# Substitutions in a nanobody designed against a DUF1330 domain-containing protein

The chosen site on this DUF1330 domain-containing protein, from a Gammaproteobacteria bacterium, posed a problem of mixed chemistry. Along one helical face, charged side chains of both signs flanked a low patch of glycine, alanine and threonine. A binder had to cover a surface with few large nonpolar groups while accommodating the charges at its edges. All structures and binding effects described here were computed, not measured.

Target sequence: MAAYVIVNDEVLDEGTFSDFRERIGATVEAHGGRYLVRGGSVEVVEGSWSADRVVVVEFDDVGGARAWLNSPEYTELKQIRERSANANVIVVEGV

Starting nanobody sequence: QVQLQESGGGLVQAGGSLRLSCAASGNIDIRDSYGWYRQAPGKEREFVAAIYSDGSTLYADSVKGRFTISRDNAKNTVYLQMNSLKPEDTAVYYCASGYRDYWGQGTQVTVSS

A model of the two together, with the target as the first chain:
């Protein structure tokens, strides 16, 4: 079953967040993931949506997603994101 | 606008070595990151290695310990030293700048058994 890591970012410090954005992409691919959404335009159709930037990364399974999220390289870069954005990160299993 | 040109590909026996070069030209920023990707016939392009402006590096697990990425900012050139080559390393190798923003045309690496 494919797994999806979904991130909602509210970017607070664009300069610092840019460093995170430059580095995080290769870590996804190093762990076998691929981007389906990487900060594309967001249109709110119903309800309210509290984040400016949405990311969706697909992995072959939850094991791959967890390996990336627990990796030293992700953990280090997460600190850059934490001081430059408010982020929510979830893992969702596909069909 | 950045132009990238790879060189150094060729035919090599398993266990051998090759050094790929990627010359960057155009609107170069020393703060840019660079990466190597590869694509074997019938497969999707896959990540190989990246080097960032602070000199830090990242490698795919399949090449760790065998490949080394480096950069020479004075020459605007990025290198991939490939050692202990295997038939599975056969692919077209692409240089990229930024996270997949600009690409070279690719250089063929063929590793014979």

Residues are numbered sequentially along each chain, not by an antibody scheme. Initially, the binder's CDR1 met target Glu22, CDR2 met target Arg23, and CDR3 met target Glu29. Binder framework residue Phe47 lay over target Ala26, Glu29 and Ala30. Every substitution was made in the binder, on the best design so far (the template), and was discarded unless stated otherwise.

## 1. Positions 33 and 100

Serine 33 to glutamate, with arginine 100 to lysine, appeared beneficial to predicted binding. Glu33 kept the main-chain hydrogen bond to target Glu22 but lost the serine's other contacts there, and Lys100 preserved the salt bridge to target Glu29. Binder Tyr99 gained contact with target Ala26, while binder Ser56 lost its hydrogen bond to target Arg23. These shifts did not clearly explain the gain. Both substitutions entered the template.

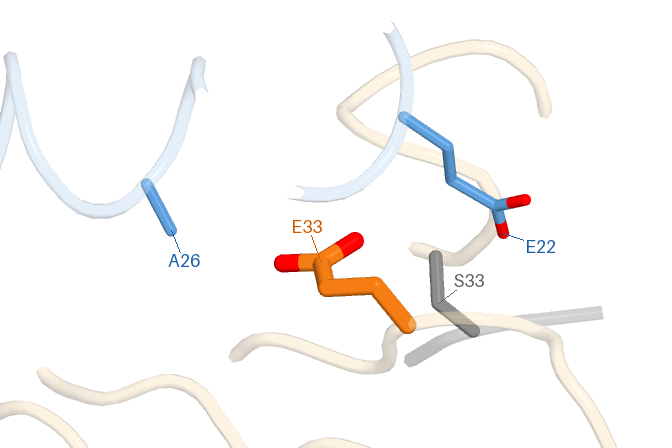
Serine 33 to glutamate near target Glu22 and Ala26, with the old side chain in gray, the new in orange and target residues in blue. These views use one predicted model apiece and draw its polar contacts as dashes; the discussion ignores those that don't recur across predictions.

## 2. Positions 58 and 98

With leucine 58 to methionine and glycine 98 to alanine, predicted binding suffered severely, and the binder could not be placed reliably. Leu58 had rested against target Ala26, Thr27 and Glu73, whereas Gly98 had only grazed target Glu22. Flexible methionine may have fitted less snugly, or the added methyl group may have disturbed CDR3.

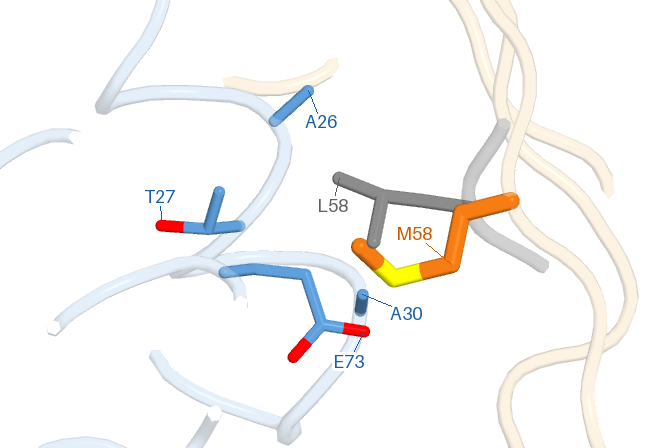
Leucine 58 to methionine beside target Ala26, Thr27, Ala30 and Glu73.

## 3. Positions 58 and 100

The variant with leucine 58 to lysine and lysine 100 to aspartate had sharply decreased predicted affinity relative to the template. No dependable complex emerged. Lys58 would bring charge to the largely nonpolar patch at target Ala26 and Thr27, and Asp100 would turn the attraction to target Glu29 into repulsion.

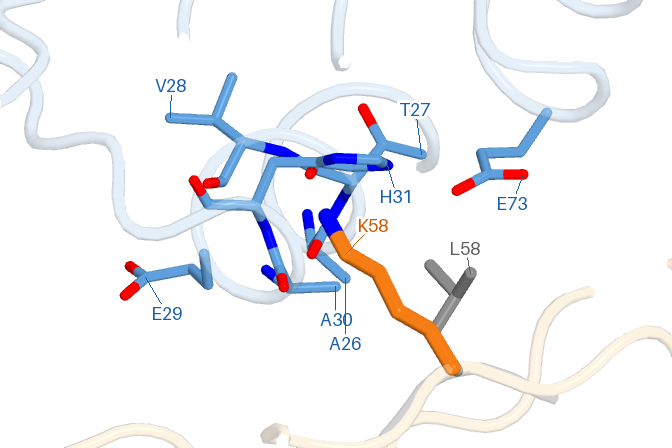
Leucine 58 to lysine, laid onto the template's pose, near target Ala26, Thr27 and Glu73.

## 4. Positions 99 and 100

Tyrosine 99 to asparagine, with lysine 100 to arginine, was likely a major setback, and the modelled arrangement became uncertain. Tyr99 had covered target Gly25, Ala26, Glu29, Tyr35 and Arg38 and hydrogen-bonded to Glu29, a span beyond asparagine's reach. Since Arg100 had formed the salt bridge in the starting design, the lost ring was the more plausible cause.

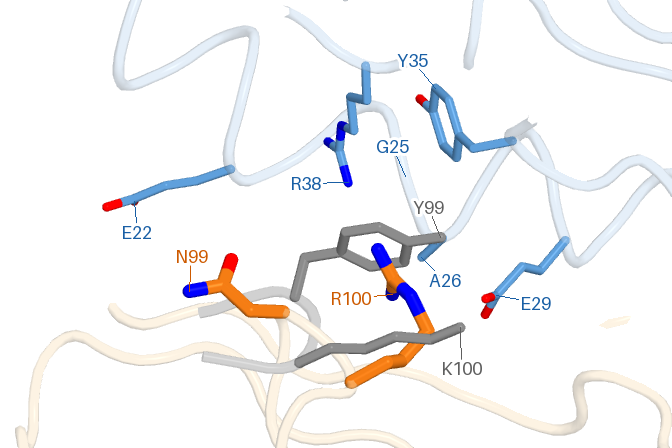
Tyrosine 99 to asparagine and lysine 100 to arginine, with target Gly25, Glu29, Tyr35 and Arg38.

## 5. Positions 59 and 100

Following tyrosine 59 to valine and lysine 100 to leucine, predicted binding was greatly reduced, with no well-defined docking. Tyr59 had only brushed target Ala30, though it may have supported the nanobody's own fold. Uncharged leucine could not replace the lysine's salt bridge to target Glu29.

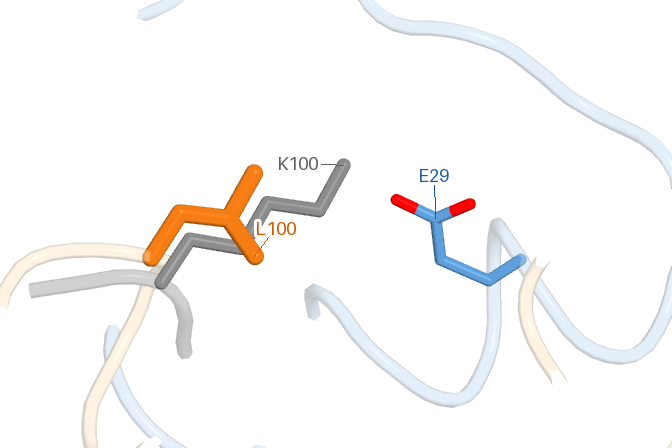
Lysine 100 to leucine, laid onto the template's pose, opposite target Glu29.

## 6. Positions 33 and 100

Glutamate 33 to arginine, with lysine 100 to alanine, appeared highly detrimental to predicted binding. The binder's position was left unresolved. Glu33 had bonded to target Glu22 through its main chain, and arginine might have added a charge pair there. Any such benefit seemed outweighed by its bulk or by the lost salt bridge to target Glu29.

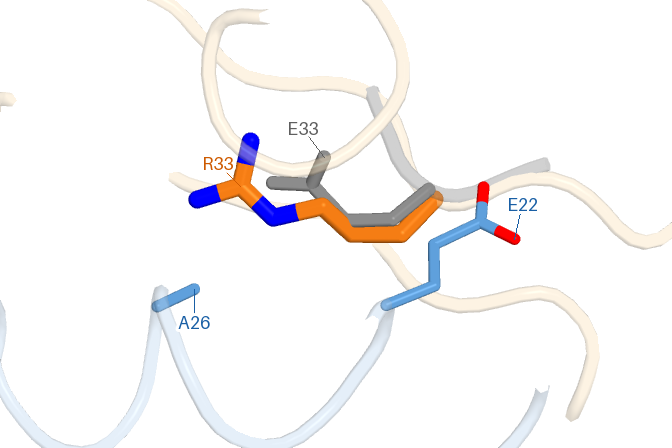
Glutamate 33 to arginine, laid onto the template's pose, near target Glu22 and Ala26.

## 7. Positions 52 and 59

With tyrosine 52 to glutamine and tyrosine 59 to phenylalanine, predicted binding suffered greatly. Like the tyrosine, Gln52 lay against target Arg23 and hydrogen-bonded to its main chain, and it also bonded to the side chain. Phe59 remained at the fringe, by target Ala30. The contacts did not explain the decline, although a rigid ring may have supported Arg23 better than flexible glutamine.

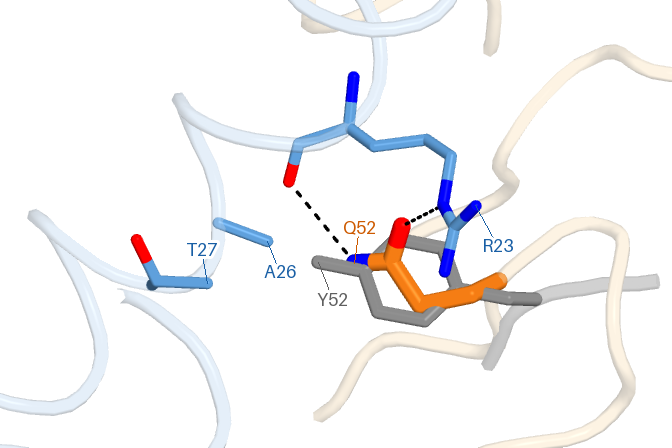
Tyrosine 52 to glutamine beside target Arg23, Ala26 and Thr27.

## 8. Positions 52 and 99

The variant with tyrosine 52 to valine and tyrosine 99 to proline had far lower predicted affinity than the template and no trustworthy binding mode. The tyrosines had supplied packing and hydrogen bonds at target Arg23 and Glu29, respectively. Neither replacement offered a ring of that reach or a hydroxyl, and proline may also have reshaped CDR3.

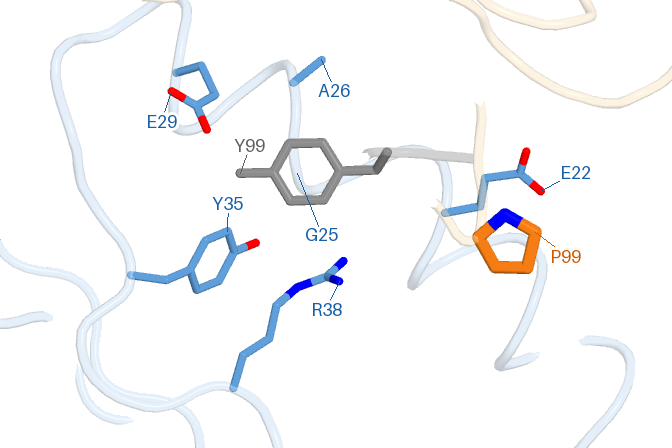
Tyrosine 99 to proline, laid onto the template's pose, with target Gly25, Glu29, Tyr35 and Arg38.

## 9. Positions 31 and 59

Arginine 31 to histidine, with tyrosine 59 to phenylalanine, was likely an improvement in modelled binding. Arg31 had scarcely reached target Glu22, whereas the compact His31 ring settled against it. Phe59 kept the tyrosine's marginal contact with target Ala30. The closer fit at Glu22 offered a possible explanation, though neither substitution was tested alone. Both joined the template, and the tolerance of Phe59 pointed to Gln52 as the liability in design 7.

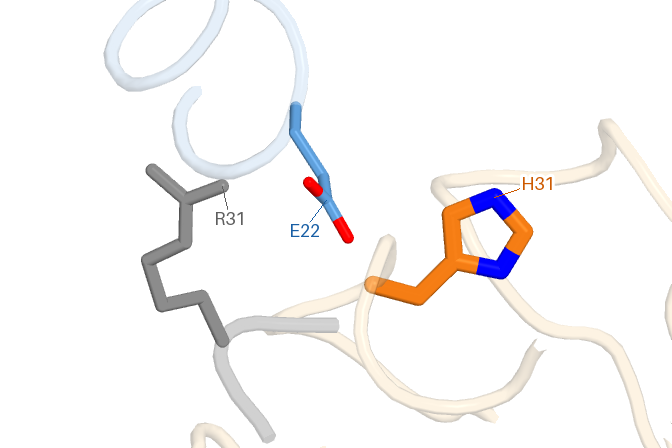
Arginine 31 to histidine beside target Glu22, with the old binder laid onto the new pose.

## 10. Positions 33 and 52

Following glutamate 33 to tyrosine and tyrosine 52 to phenylalanine, predicted binding was reduced. Tyr33 kept the contacts with target Glu22 and extended to target Ala26, which binder Tyr99 no longer touched. Binder Tyr37 and Tyr99 gained hydrogen bonds to target Glu29 and Gly25, respectively. Phe52 still lay against target Arg23 but lacked the hydroxyl that had bonded to its main chain, a loss that may have outweighed these gains.

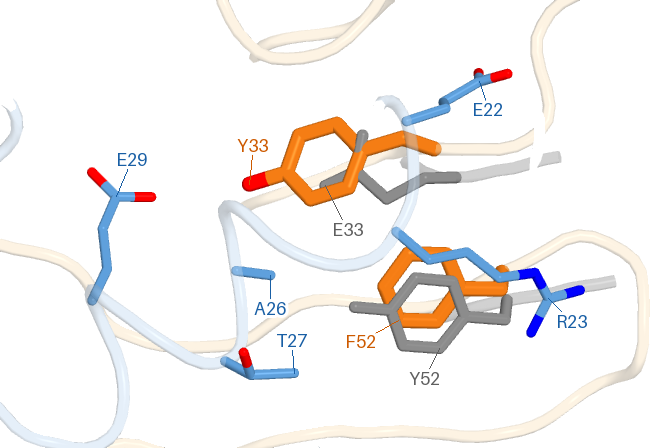
Glutamate 33 to tyrosine and tyrosine 52 to phenylalanine, with target Glu22, Arg23 and Ala26.

## 11. Positions 52 and 56

Tyrosine 52 to leucine, with serine 56 to aspartate, appeared strongly detrimental to predicted binding, and no convincing complex formed. Leucine removed both the ring and the hydroxyl that had engaged target Arg23. Ser56 had been just within reach of that arginine, but a negative charge there evidently did not compensate.

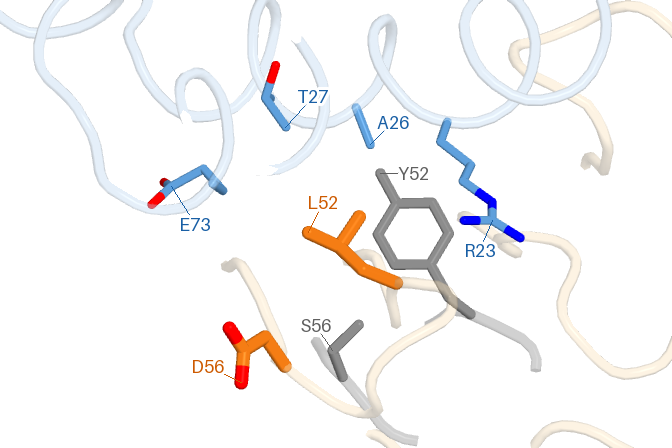
Tyrosine 52 to leucine and serine 56 to aspartate near target Arg23, Thr27 and Glu73.

## 12. Positions 58 and 98

With leucine 58 to methionine and glycine 98 to valine, predicted binding suffered heavily, leaving the binder's orientation in doubt. As in design 2, the leucine against target Ala26, Thr27 and Glu73 was replaced while a side chain was added near target Glu22. A need for leucine's shape thus remained inseparable from a need for glycine's smallness or flexibility.

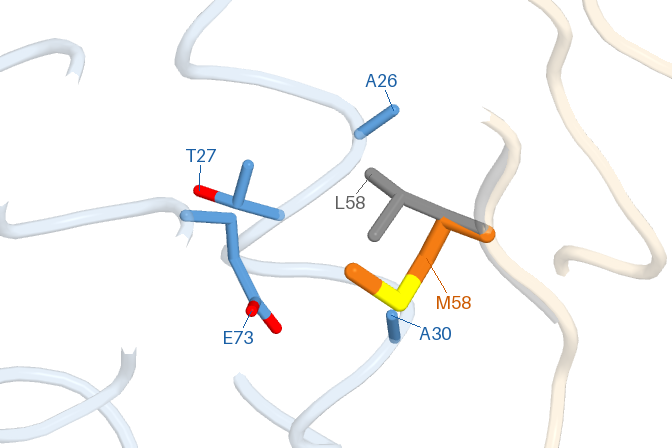
Leucine 58 to methionine, laid onto the template's pose, beside target Ala26, Thr27 and Glu73.

## 13. Positions 52 and 99

The variant with tyrosine 52 to phenylalanine and tyrosine 99 to histidine fell far below the template in predicted affinity and could not be positioned with confidence. Both positions stayed aromatic, but Phe52 could not hydrogen-bond to target Arg23. The shorter His99 probably covered less of the surface between target Gly25 and Arg38.

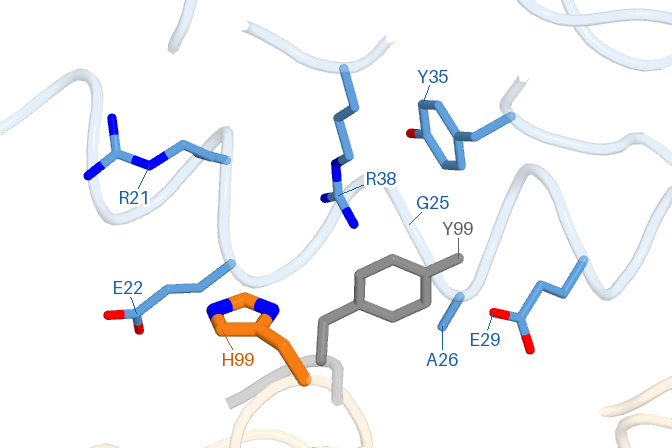
Tyrosine 99 to histidine near target Gly25, Glu29, Tyr35 and Arg38.

## 14. Positions 31 and 52

Histidine 31 to arginine, with tyrosine 52 to phenylalanine, was likely a large setback for modelled binding. Arg31 left target Glu22 for a salt bridge with target Asp19. Phe52 touched target Arg23 and Ala26 but made no hydrogen bond. Binder Asp32 lost its main-chain bond to Glu22 and its salt bridge to Arg23, and lay near the like-charged Glu22. The new ion pair apparently came at the expense of a more useful network.

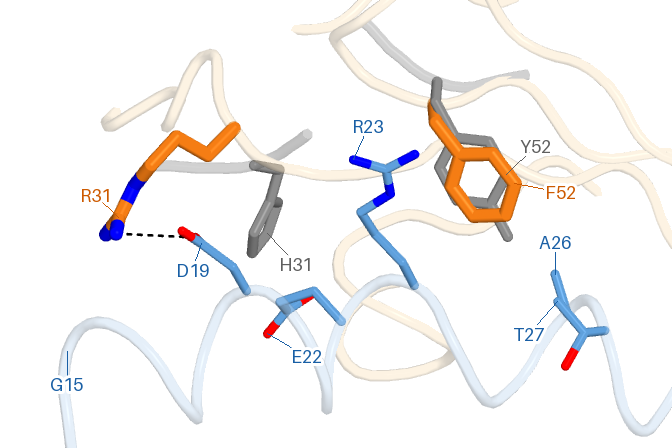
Tyrosine 52 to phenylalanine and histidine 31 to arginine, with target Asp19, Glu22, Arg23 and Ala26.

## 15. Positions 56 and 58

Following serine 56 to alanine and leucine 58 to alanine, predicted binding was sharply reduced and the docking became ambiguous. Ser56 had made little contact with target Arg23. The greater loss was probably at position 58, where a methyl group could not fill the space against target Ala26, Thr27 and Glu73.

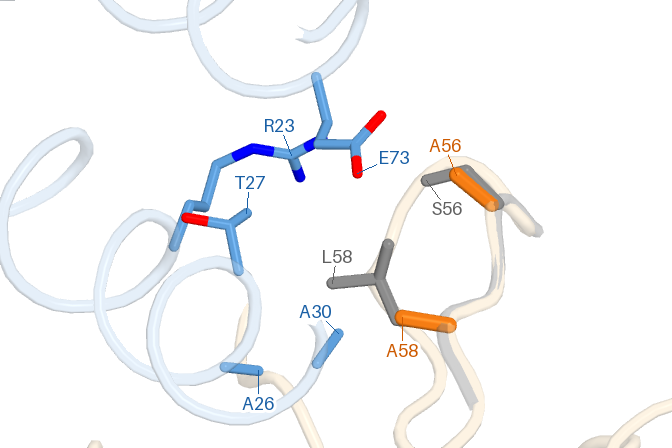
Leucine 58 and serine 56 to alanine, laid onto the template's pose, near target Arg23, Ala26, Thr27 and Glu73.

## 16. Positions 31 and 52

Histidine 31 to methionine, with tyrosine 52 to glutamate, appeared very harmful to predicted binding, with no reliable placement. Flexible chains replaced the rings lying against target Glu22 and Arg23. Glu52 could in principle have paired with Arg23, but binder Asp32 and Asp54 already did so, and another acid may have crowded them.

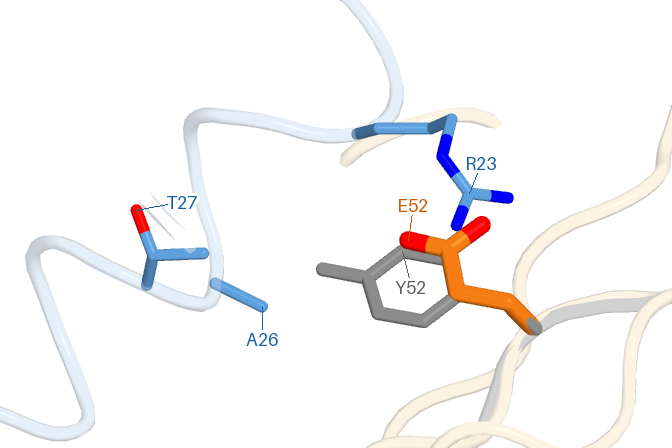
Tyrosine 52 to glutamate, laid onto the template's pose, beside target Arg23, Ala26 and Thr27.

## 17. Positions 33 and 99

With glutamate 33 to serine and tyrosine 99 to tryptophan, predicted binding suffered badly and the complex was poorly defined. Serine had engaged target Glu22 in the starting design, making tryptophan the likelier cause. Its larger ring may have fitted poorly between target Gly25 and Tyr35, and it lacked the hydroxyl that had bonded to target Glu29.

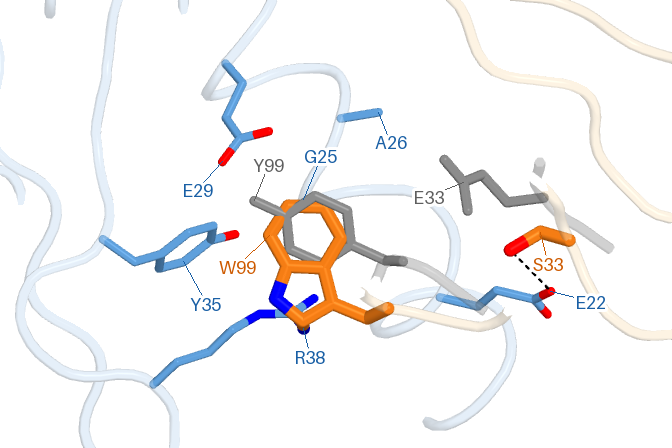
Tyrosine 99 to tryptophan and glutamate 33 to serine, with target Glu22, Gly25, Glu29 and Tyr35.

## 18. Positions 32 and 33

The variant with aspartate 32 to tryptophan and glutamate 33 to arginine had much lower predicted affinity than the template and no credible bound arrangement. Both original residues had held target Glu22 through their main chains, which bulkier side chains may have displaced. The salt bridge from Asp32 to target Arg23 was also forfeited.

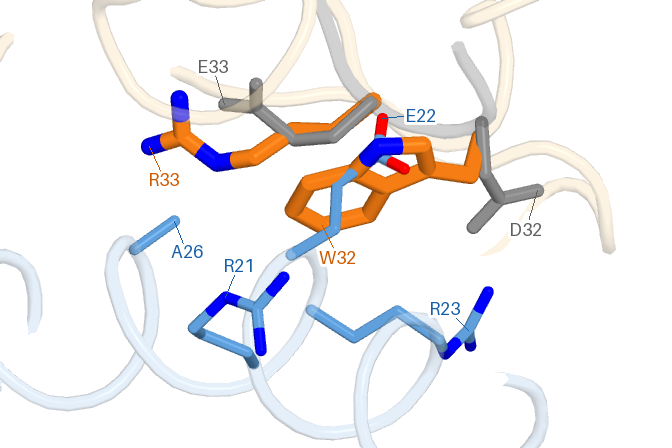
Aspartate 32 to tryptophan and glutamate 33 to arginine, laid onto the template's pose, near target Glu22 and Arg23.

## 19. Positions 30 and 52

Isoleucine 30 to threonine, with tyrosine 52 to asparagine, was likely a severe setback, and the modelled position was again uncertain. Ile30 had only skimmed target Glu22, though it may have helped shape CDR1. Asn52 was probably too short to reproduce the tyrosine's packing and hydrogen bond at target Arg23.

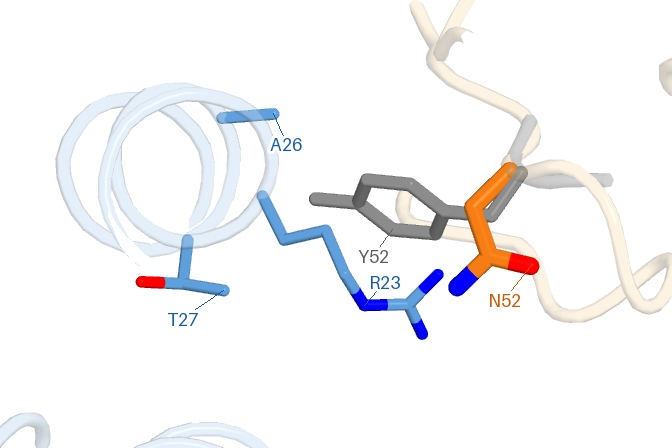
Tyrosine 52 to asparagine, laid onto the template's pose, near target Arg23, Ala26 and Thr27.

## What the predictions favored

Design 9 was the best overall, carrying His31, Glu33, Phe59 and Lys100. Its predicted binding far exceeded that of the starting design, although its interface was modelled with only moderate confidence.

Final nanobody sequence: QVQLQESGGGLVQAGGSLRLSCAASGNIDIHDEYGWYRQAPGKEREFVAAIYSDGSTLFADSVKGRFTISRDNAKNTVYLQMNSLKPEDTAVYYCASGYKDYWGQGTQVTVSS

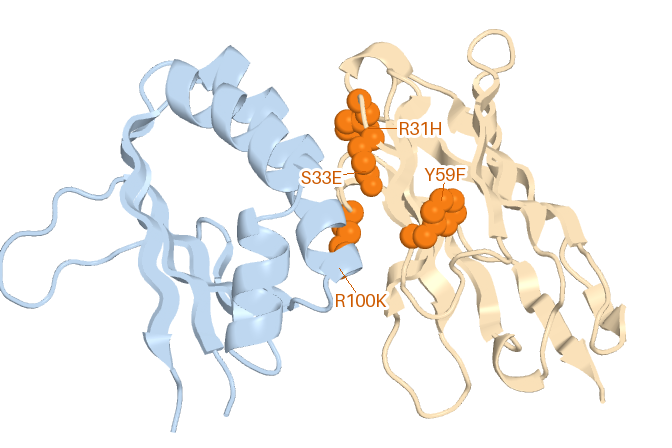
The final complex, with the target in pale blue, the binder in pale orange and side chains differing from the start as orange spheres.

Because substitutions came in pairs, preferences at single positions remained inferences. At the charged edges, the predictions favored binder His31 against target Glu22, with the main chains of binder Asp32 and Glu33 bonded to that same glutamate. Target Arg23 was paired with binder Asp32 and Asp54, although Asp54 also lay near the like-charged target Glu76. Target Glu29 called for a positive side chain at binder position 100, with lysine in the best design.

Across the low patch around target Ala26, the predictions favored nonpolar cover from binder Leu58 and Phe47, the latter never varied. Binder Tyr52 and Tyr99 each combined a packing ring with a hydrogen-bonding hydroxyl, and every design that replaced either fared worse, even with another aromatic residue. The predictions also counselled against removing the charge at binder position 100, replacing binder Leu58 or Gly98, and placing bulky residues at binder positions 32 and 33. Added hydrogen bonds or salt bridges did not rescue designs that gave up these features.